# Side-chain changes in a minibinder against ribosomal silencing factor RsfS

The target is ribosomal silencing factor RsfS from Bacteroidales.

Target sequence: MDIAKKELETIAMAMLDKRAKNVISLDLRKIGTAIADYFVICNADSTTNVAAICDNIEKEMEEKCGRSVVRMQGKENAFWVIMDYADIVIHIFQTQYREFYRLEDLWADAVKTDYKDDEPDGE

Starting binder sequence: GPDEDALTVVLYQIMMAEDKEEGLRILRNIKEIAKDESPKVVELMEKLIEAYKKGDEERIFAILREAGKDEEIRESLLKVLERQ

The predicted pose of the binder on its target:
Amino acid sequence: MDIAKKELETIAMAMLDKRAKNVISLDLRKIGTAIADYFVICNADSTTNVAAICDNIEKEMEEKCGRSVVRMQGKENAFWVIMDYADIVIHIFQTQYREFYRLEDLWADAVKTDYKDDEPDGE
Amino acid sequence: GPDEDALTVVLYQIMMAEDKEEGLRILRNIKEIAKDESPKVVELMEKLIEAYKKGDEERIFAILREAGKDEEIRESLLKVLERQ
């Protein structure tokens, strides 16, 4: 299995487990930015849920991938949390800030993967 | 358009900065370039620098949200960012 694919799926599932919305990854490798290889982006409607998503990602990345976050920014207010794993940078927004800033539009040429639970609501 | 992204680029740069000192250098550089382009962008950058020094994220977001409503600021800021 591609190690990056496993890690991206671990992050996305940790997000979805905490009911994150609009979970995507961006493959930046062909753009040549040297910022990171991937972004993973999601949002949640409350700062409490943003913080919970952040905590769950840390837990799952440690347990399943043996990785600890290198640097974290913005968790105190939880409006926009950045979790820096060096090759993967994770962006967790409170919804209103994602809608306003539209971070993924800066990287329109990136290969985008959407992560959704295929199960209908009311399972 | 590209000018609609300009405010997000500024926010992204300071959020990804390694520390507060780097974030301040970024904002001051944008302000310095803006002196030749737009007094509105200079004023924007002054407000941002003050809020950034205080660690006032809510105010930073509010300043950028309000600035994003002004097409002249968006267009001028884009030109400034292209000169970085």

All structures and binding effects described here are predicted by computation, and none has been measured in a laboratory.

## Step 1: L11->M

L11, in the binder's first helix, rests against target W80 and Y101. Taken alone, the L11->M variant is predicted to bind far more tightly than the starting design, and it becomes the current lead.

Methionine meets the same two rings, and its flexible chain may fit them better than branched leucine does. Elsewhere, binder E4 gains a salt bridge to target R102, and binder E57 settles against target N77 and F79, while binder F61 leaves F79.

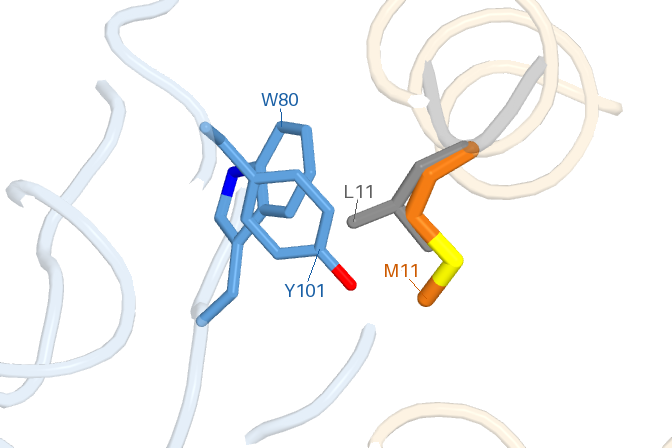
L11->M beside target W80 and Y101, with the old side chain in gray, the new one in orange and target residues in blue. Dashes in these pictures mark polar contacts in a single prediction; the discussion ignores those that don't recur across predictions.

## Step 2: M15->Y/M16->W

Binder M15 lies against target Q73, W80 and I82. Its neighbor M16 touches target I35, I82 and V89 and makes a backbone hydrogen bond to R71. The prediction for M15->Y/M16->W: a far worse binder than the current lead.

No reliable pose emerges, so there are no new contacts to interpret. Two bulky rings may be more than this patch can accommodate, though either could be responsible.

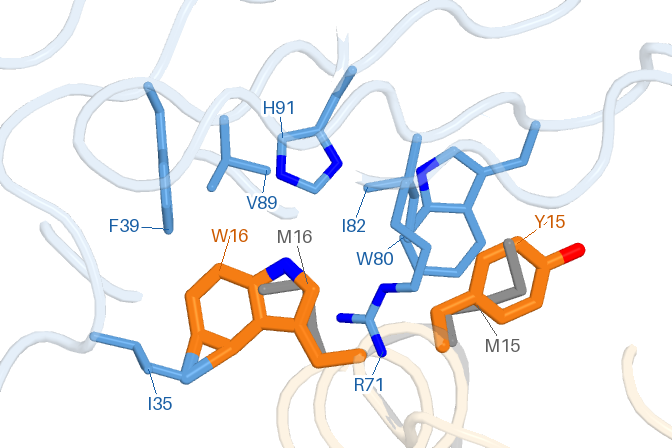
M15->Y/M16->W with target I35, F39, R71, W80, I82, V89 and H91.

## Step 3: D5->L

Binder D5 forms a salt bridge with target R102 and touches L106. D5->L, applied to the current lead, yields a far looser binder in the model and is set aside.

The binder adopts a different pose, with L5 against target L26, L28, I31 and A110. Losing the salt bridge may contribute, or leucine may favor this other hydrophobic patch, but the contacts do not establish the cause.

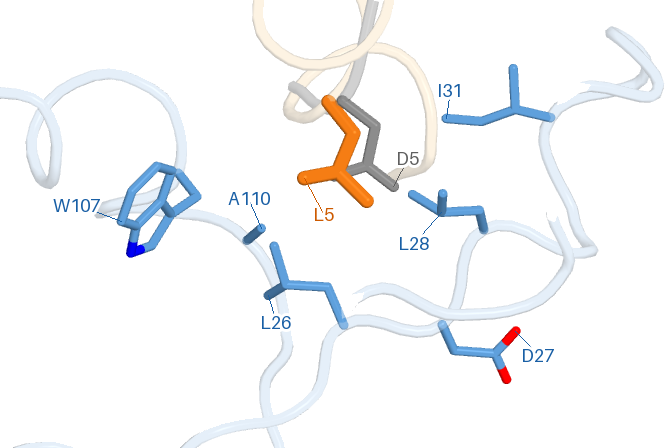
D5->L, with the old binder laid onto the new pose, near target L26, L28, I31 and A110.

## Step 4: E4->K/E58->V

Binder E4 pairs with target R102, while E58, in the binder's fourth helix, leans on target F79. The E4->K/E58->V variant is expected to bind about as tightly as the current lead, which stays in place.

K4 gives up the salt bridge and touches target L106, which binder D5 no longer reaches. V58 still meets target F79. Neither acidic group seems essential, although opposing effects could cancel.

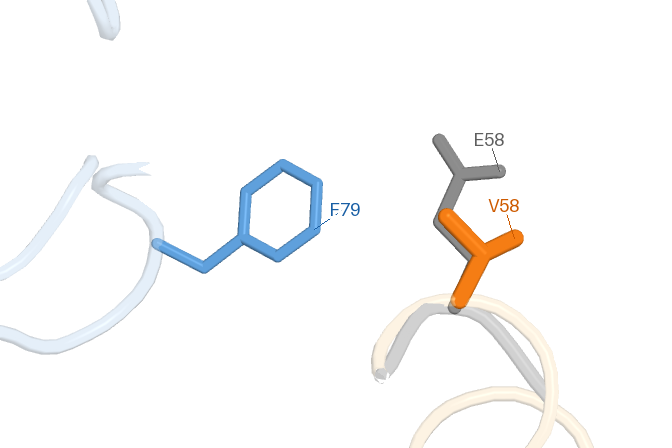
E58->V beside target F79.

## Step 5: F61->P/R65->K

Binder F61 sits among target Y97, F100 and Y101, and binder R65 also touches F100. For F61->P/R65->K, the computed result is a much worse binder, and neither change is kept.

P61 reaches only target Y97, while K65 retains F100. Binder E57 leaves target N77 and F79 and lies near the like-charged E76. Proline is the likelier culprit, since it removes an aromatic ring and tends to disturb helices, but it is not tested alone.

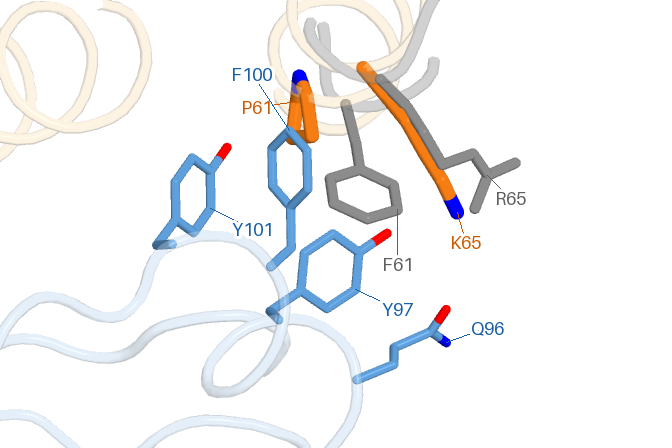
F61->P/R65->K with target Q96, Y97, F100 and Y101.

## Step 6: M15->K/F61->H

Binder M15 contacts target Q73, W80 and I82, and binder F61 contacts target Y97, F100 and Y101. Applied together, M15->K/F61->H yields a tighter predicted binder, which becomes the current lead.

K15 keeps methionine's partners and adds hydrogen bonds to target Q73 and the backbone of W80. H61 lies against target F79, Y97 and Y101 and hydrogen-bonds to Y101. Binder R65 also gains a hydrogen bond to target Q96, although binder D5 now sits near the like-charged target D105. Both new residues combine packing with polar bonding, so either could account for the gain.

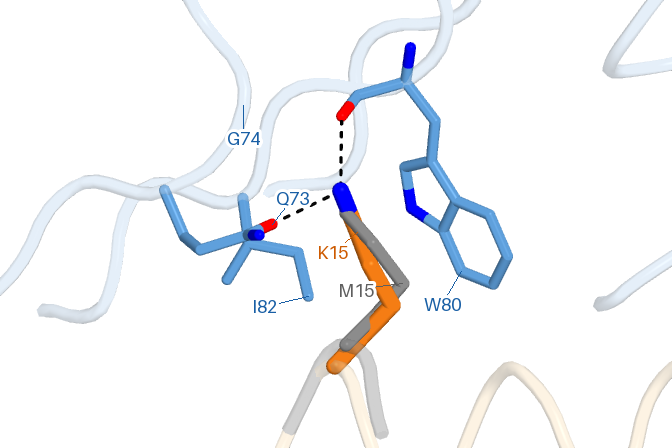
M15->K with target Q73, G74, W80 and I82.

## Step 7: D5->L/M16->V

In the current lead, D5 touches target L106 close to D105, and binder M16 rests on target V89. The D5->L/M16->V variant is modelled as binding less tightly and is dropped.

This time L5 stays at the site, against target R102, D105 and L106, while V16 only grazes target R71, Q73 and I82. Binder Y12 trades target W107 for W80, and binder H61 loses target F79. Valine may be too short to replace methionine, though leucine could share the blame.

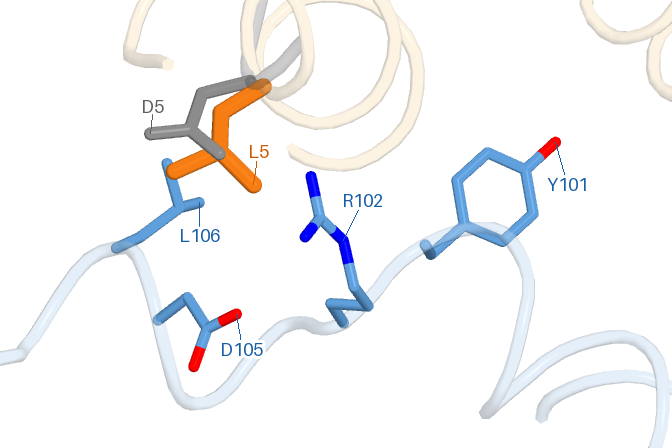
D5->L with target Y101, R102, D105 and L106.

## Step 8: Y12->L/R65->F

Binder Y12 lies against target F39, L103 and W107. Binder R65 touches target F100 and hydrogen-bonds to Q96. The prediction for Y12->L/R65->F: a better binder, carried forward as the current lead.

L12 fits against target W80, L103 and W107, and F65 meets target Y97, F100 and Y101. The close approach of binder D5 to target D105 also disappears. A better match between nonpolar surfaces is a plausible reason, but this step does not separate the two changes.

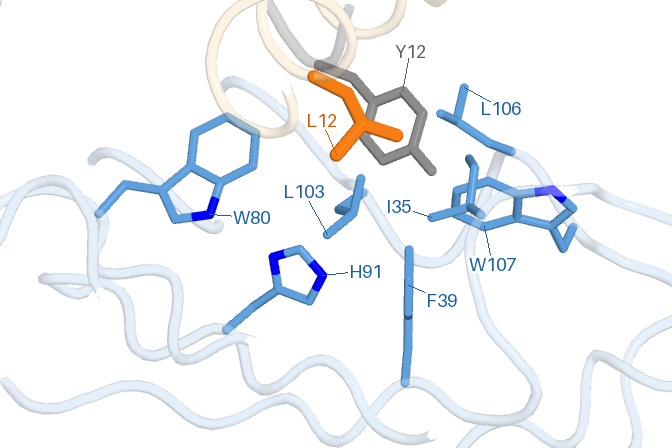
Y12->L among target I35, F39, W80, H91, L103, L106 and W107.

## Step 9: F65->S

Binder F65 touches the rings of target Y97, F100 and Y101. F65->S, applied to this binder, yields predicted binding on a par with the current lead, which is retained.

Serine keeps only target F100. Binder H61 shifts from target F79 to F100, and binder L64 loses target Y101. The ring at position 65 apparently adds little, which hints that L12 matters more in step 8, without proving it.

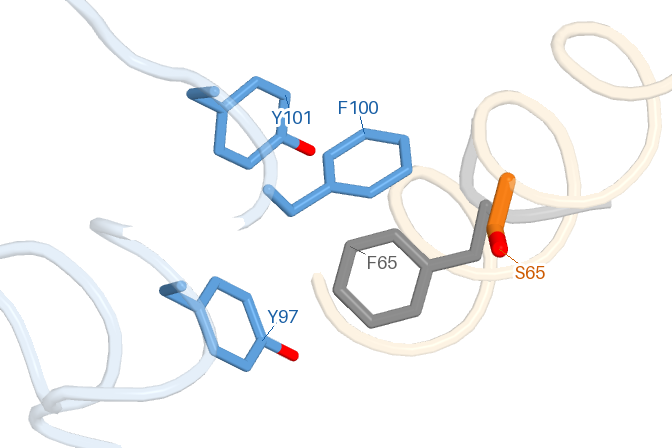
F65->S beside target Y97, F100 and Y101.

## Step 10: M16->N/H61->I

Binder M16 touches target I82 and V89, with a backbone hydrogen bond to R71. Binder H61 contacts target F79 and Y97 and both touches and hydrogen-bonds to Y101. The M16->N/H61->I variant is expected to bind far less tightly than the current lead and is not kept.

N16 retains only the backbone bond. I61 keeps target F79 and Y97 but loses Y101, as does binder L64. Binder L12 also leaves target W80, and binder E57 loses a hydrogen bond to target Q73. The cost probably reflects weakened contacts along both helices.

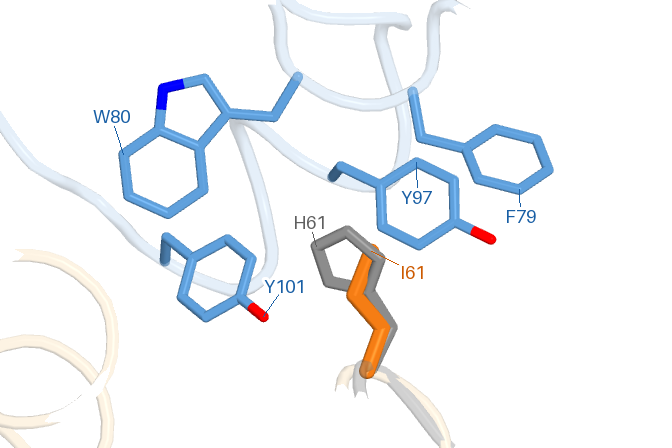
H61->I with target F79, W80, Y97 and Y101.

## Step 11: D5->F

Binder D5 now touches only target L106. For D5->F, the computed result is essentially no change in binding, so the current lead stands.

Phenylalanine spreads across target R102, D105 and L106. These partners are largely charged and may offer a nonpolar ring little reward. The result also shows that the loss in step 3 does not extend to every hydrophobic replacement in every background.

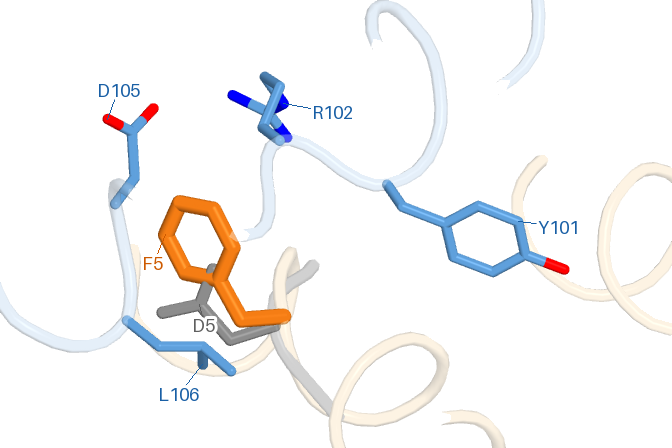
D5->F with target Y101, R102, D105 and L106.

## Step 12: E4->D/M11->W

Binder E4 makes a salt bridge with target R102, and binder M11 lies against target W80 and Y101. E4->D/M11->W, applied to the current lead, yields a looser predicted binder and is set aside.

The shorter D4 finds no lasting partner. W11 meets the same rings as methionine, while binder F65 loses target Y97. Because step 4 gives up the salt bridge without a net cost, the bulk of tryptophan is the more likely problem.

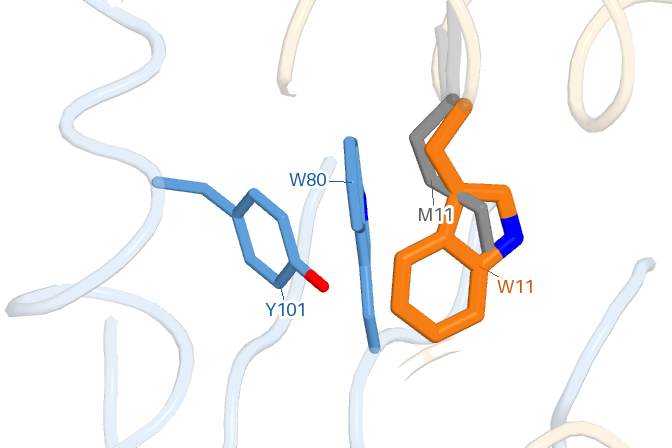
M11->W beside target W80 and Y101.

## Step 13: K15->M/F65->E

Binder K15 lies along target Q73, W80 and I82, hydrogen-bonding to Q73, to the W80 backbone and, through its own backbone, to R71. Binder F65 touches target Y97, F100 and Y101. The K15->M/F65->E variant is predicted to bind about as tightly as the current lead and does not replace it.

M15 preserves the packing and the bond to target R71 but loses the other bonds, and E65 keeps only target F100. Binder E57 switches its hydrogen bond from target Q73 to N77. Lysine's extra bonds therefore seem dispensable here.

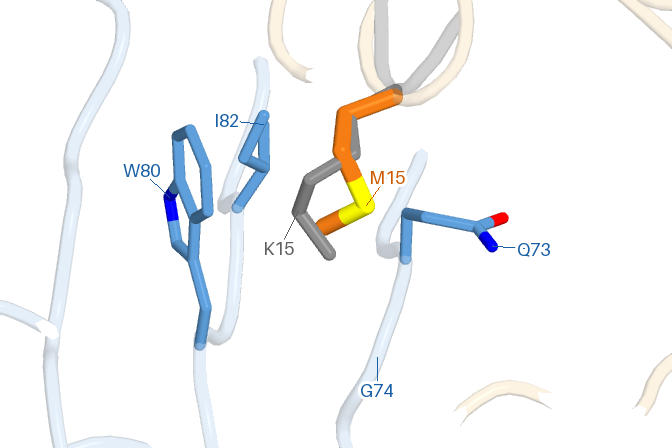
K15->M with target Q73, G74, W80 and I82.

## Step 14: K15->W/F65->I

The same binder residues change again: K15, against target Q73, W80 and I82, and F65, against target Y97, F100 and Y101. The prediction for K15->W/F65->I: no appreciable change in binding, and the current lead stays.

W15 covers target Q73, G74, W80 and I82 and hydrogen-bonds to the W80 backbone, while I65 touches only target F100. Binder M16 moves from target I82 to I35, and binder E57 from target Q73 to N77 and F79. Position 15 evidently has room for a large ring, which casts suspicion on W16 in step 2.

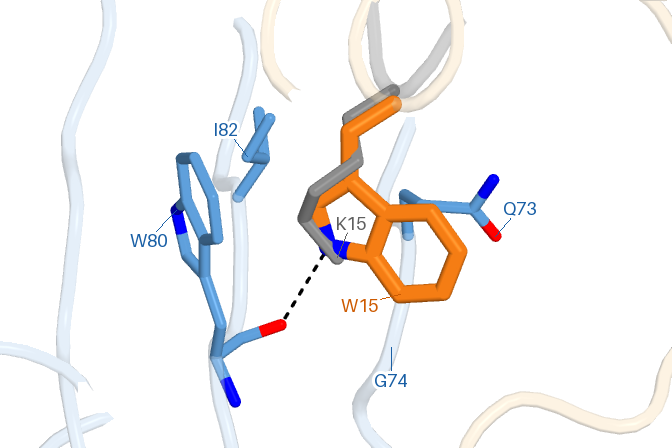
K15->W with target Q73, G74, W80 and I82.

## Step 15: F65->W

Binder F65 rests on target Y97, F100 and Y101. F65->W, applied by itself, yields a binder modelled as roughly equivalent to the current lead, so phenylalanine stays.

Tryptophan keeps target Y97 and F100 and exchanges Y101 for Q96. With both serine and tryptophan tolerated, size seems to matter little at this position.

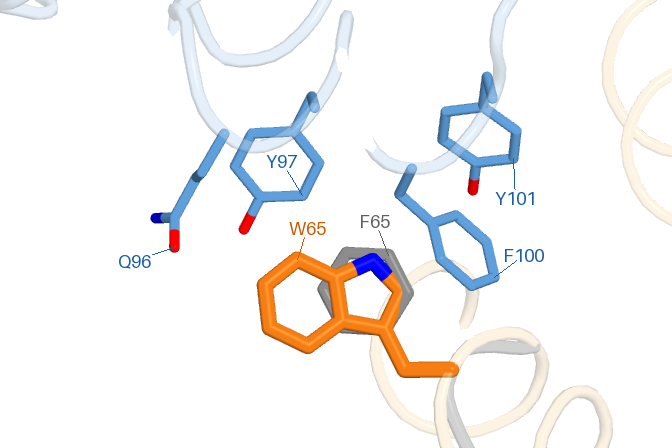
F65->W with target Q96, Y97, F100 and Y101.

## Step 16: E58->W/H61->P

Binder E58 touches target F79. Binder H61 sits among target F79, Y97 and Y101, with a hydrogen bond to the last. The E58->W/H61->P variant is expected to bind much less tightly than the current lead and is dropped.

W58 meets target N77, and P61 touches Y97 and makes a backbone hydrogen bond to Y101. Neither reaches target F79, and binder L12 loses target W80. As in step 5, proline may cost both packing and helix regularity, though W58 could contribute.

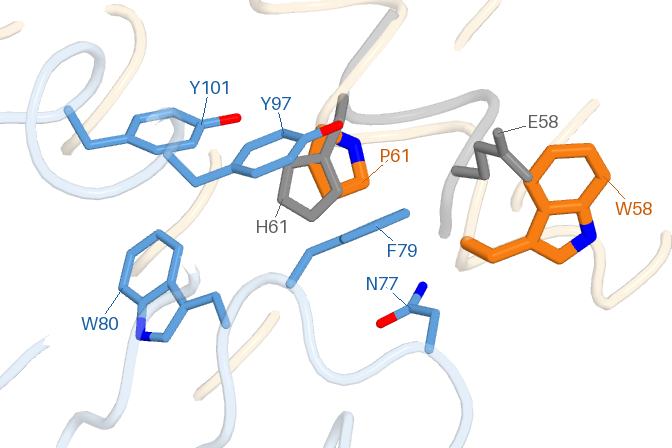
E58->W/H61->P with target N77, F79, W80, Y97 and Y101.

## Step 17: E58->V/F65->M

Binder E58 leans on target F79, and binder F65 on target Y97, F100 and Y101. For E58->V/F65->M, computed binding is about the same, leaving the current lead in place.

V58 maintains the contact with target F79, M65 keeps target Y97 and F100, and binder E57 gains a hydrogen bond to target N77. Most of the packing survives, which probably explains the even result.

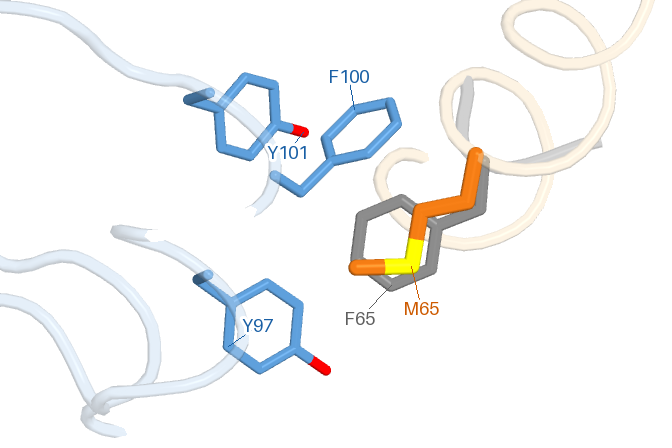
F65->M beside target Y97, F100 and Y101.

## Step 18: T8->F/F65->M

Binder T8 hydrogen-bonds to the backbone of target Y101 and nestles against Y101, L103 and L106. Binder F65 touches target Y97, F100 and Y101. T8->F/F65->M, applied to the current lead, yields a far looser predicted binder and is not kept.

F8 adds contacts with target W80 and W107 but loses the hydrogen bond, while M65 again touches target Y97 and F100. Binder L12 loses target W80, and binder H61 loses target F79. Since M65 is tolerated in step 17, the likely cause is a large ring displacing a small hydrogen-bonding group and crowding its neighbors.

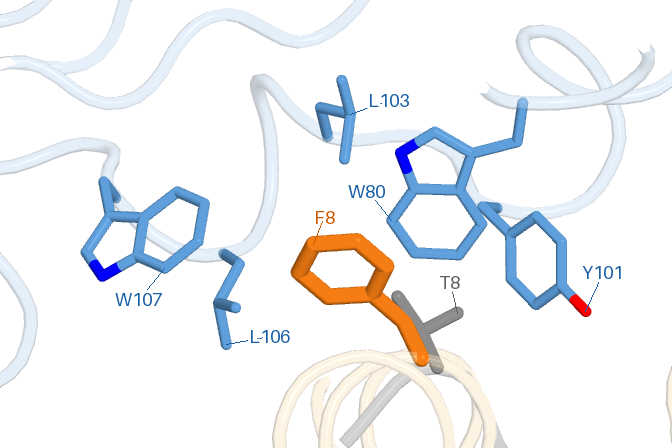
T8->F with target W80, Y101, L103, L106 and W107.

## What the predictions favor

The best design is the lead from step 8, which carries L11->M/Y12->L/M15->K/F61->H/R65->F. It is predicted to bind far more tightly than the starting design, and its interface is modelled with confidence.

Final binder sequence: GPDEDALTVVMLQIKMAEDKEEGLRILRNIKEIAKDESPKVVELMEKLIEAYKKGDEERIHAILFEAGKDEEIRESLLKVLERQ

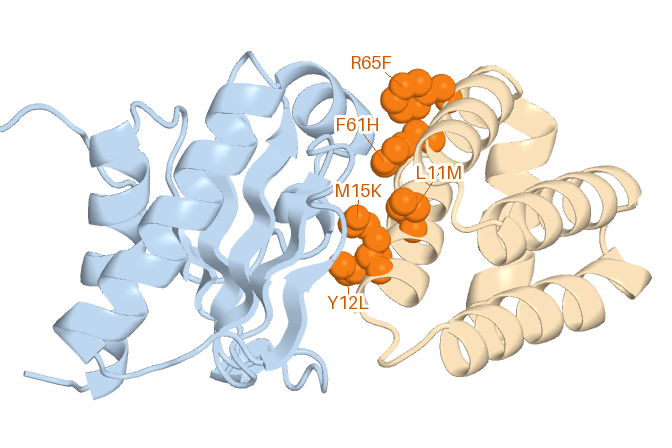
The final complex, with the target in pale blue, the binder in pale orange and side chains that differ from the start as orange spheres.

The predictions favor a binder whose first and fourth helices cover the aromatic and aliphatic surface around target W80 and Y101. On the first helix, they favor a small hydrogen-bonding threonine at position 8, facing the target Y101 backbone, and a flexible methionine at 11, the only gain traced to a single change. They also favor moderately sized nonpolar residues at 12 and 16: leucine against target W80, L103 and W107, and methionine reaching target I82 and V89. On the fourth helix, the preferred designs have histidine at 61, a ring that can both pack among the target's aromatic residues and hydrogen-bond to Y101.

Other binder positions appear more permissive. Position 15 accepts lysine, methionine or tryptophan, all long enough to lie across target Q73, W80 and I82. Position 58 takes glutamate or valine against target F79, and position 65 tolerates a wide range of sizes and polarities.

The predictions argue against leucine at binder position 5, large rings at 8, 11 and 16, short side chains at 16, and proline or isoleucine at 61, although all but the first of these warnings rest on paired changes. Touching more of the target does not in itself improve predicted binding, and the favored side chains are those that fit while keeping the hydrogen bonds to target Y101 intact.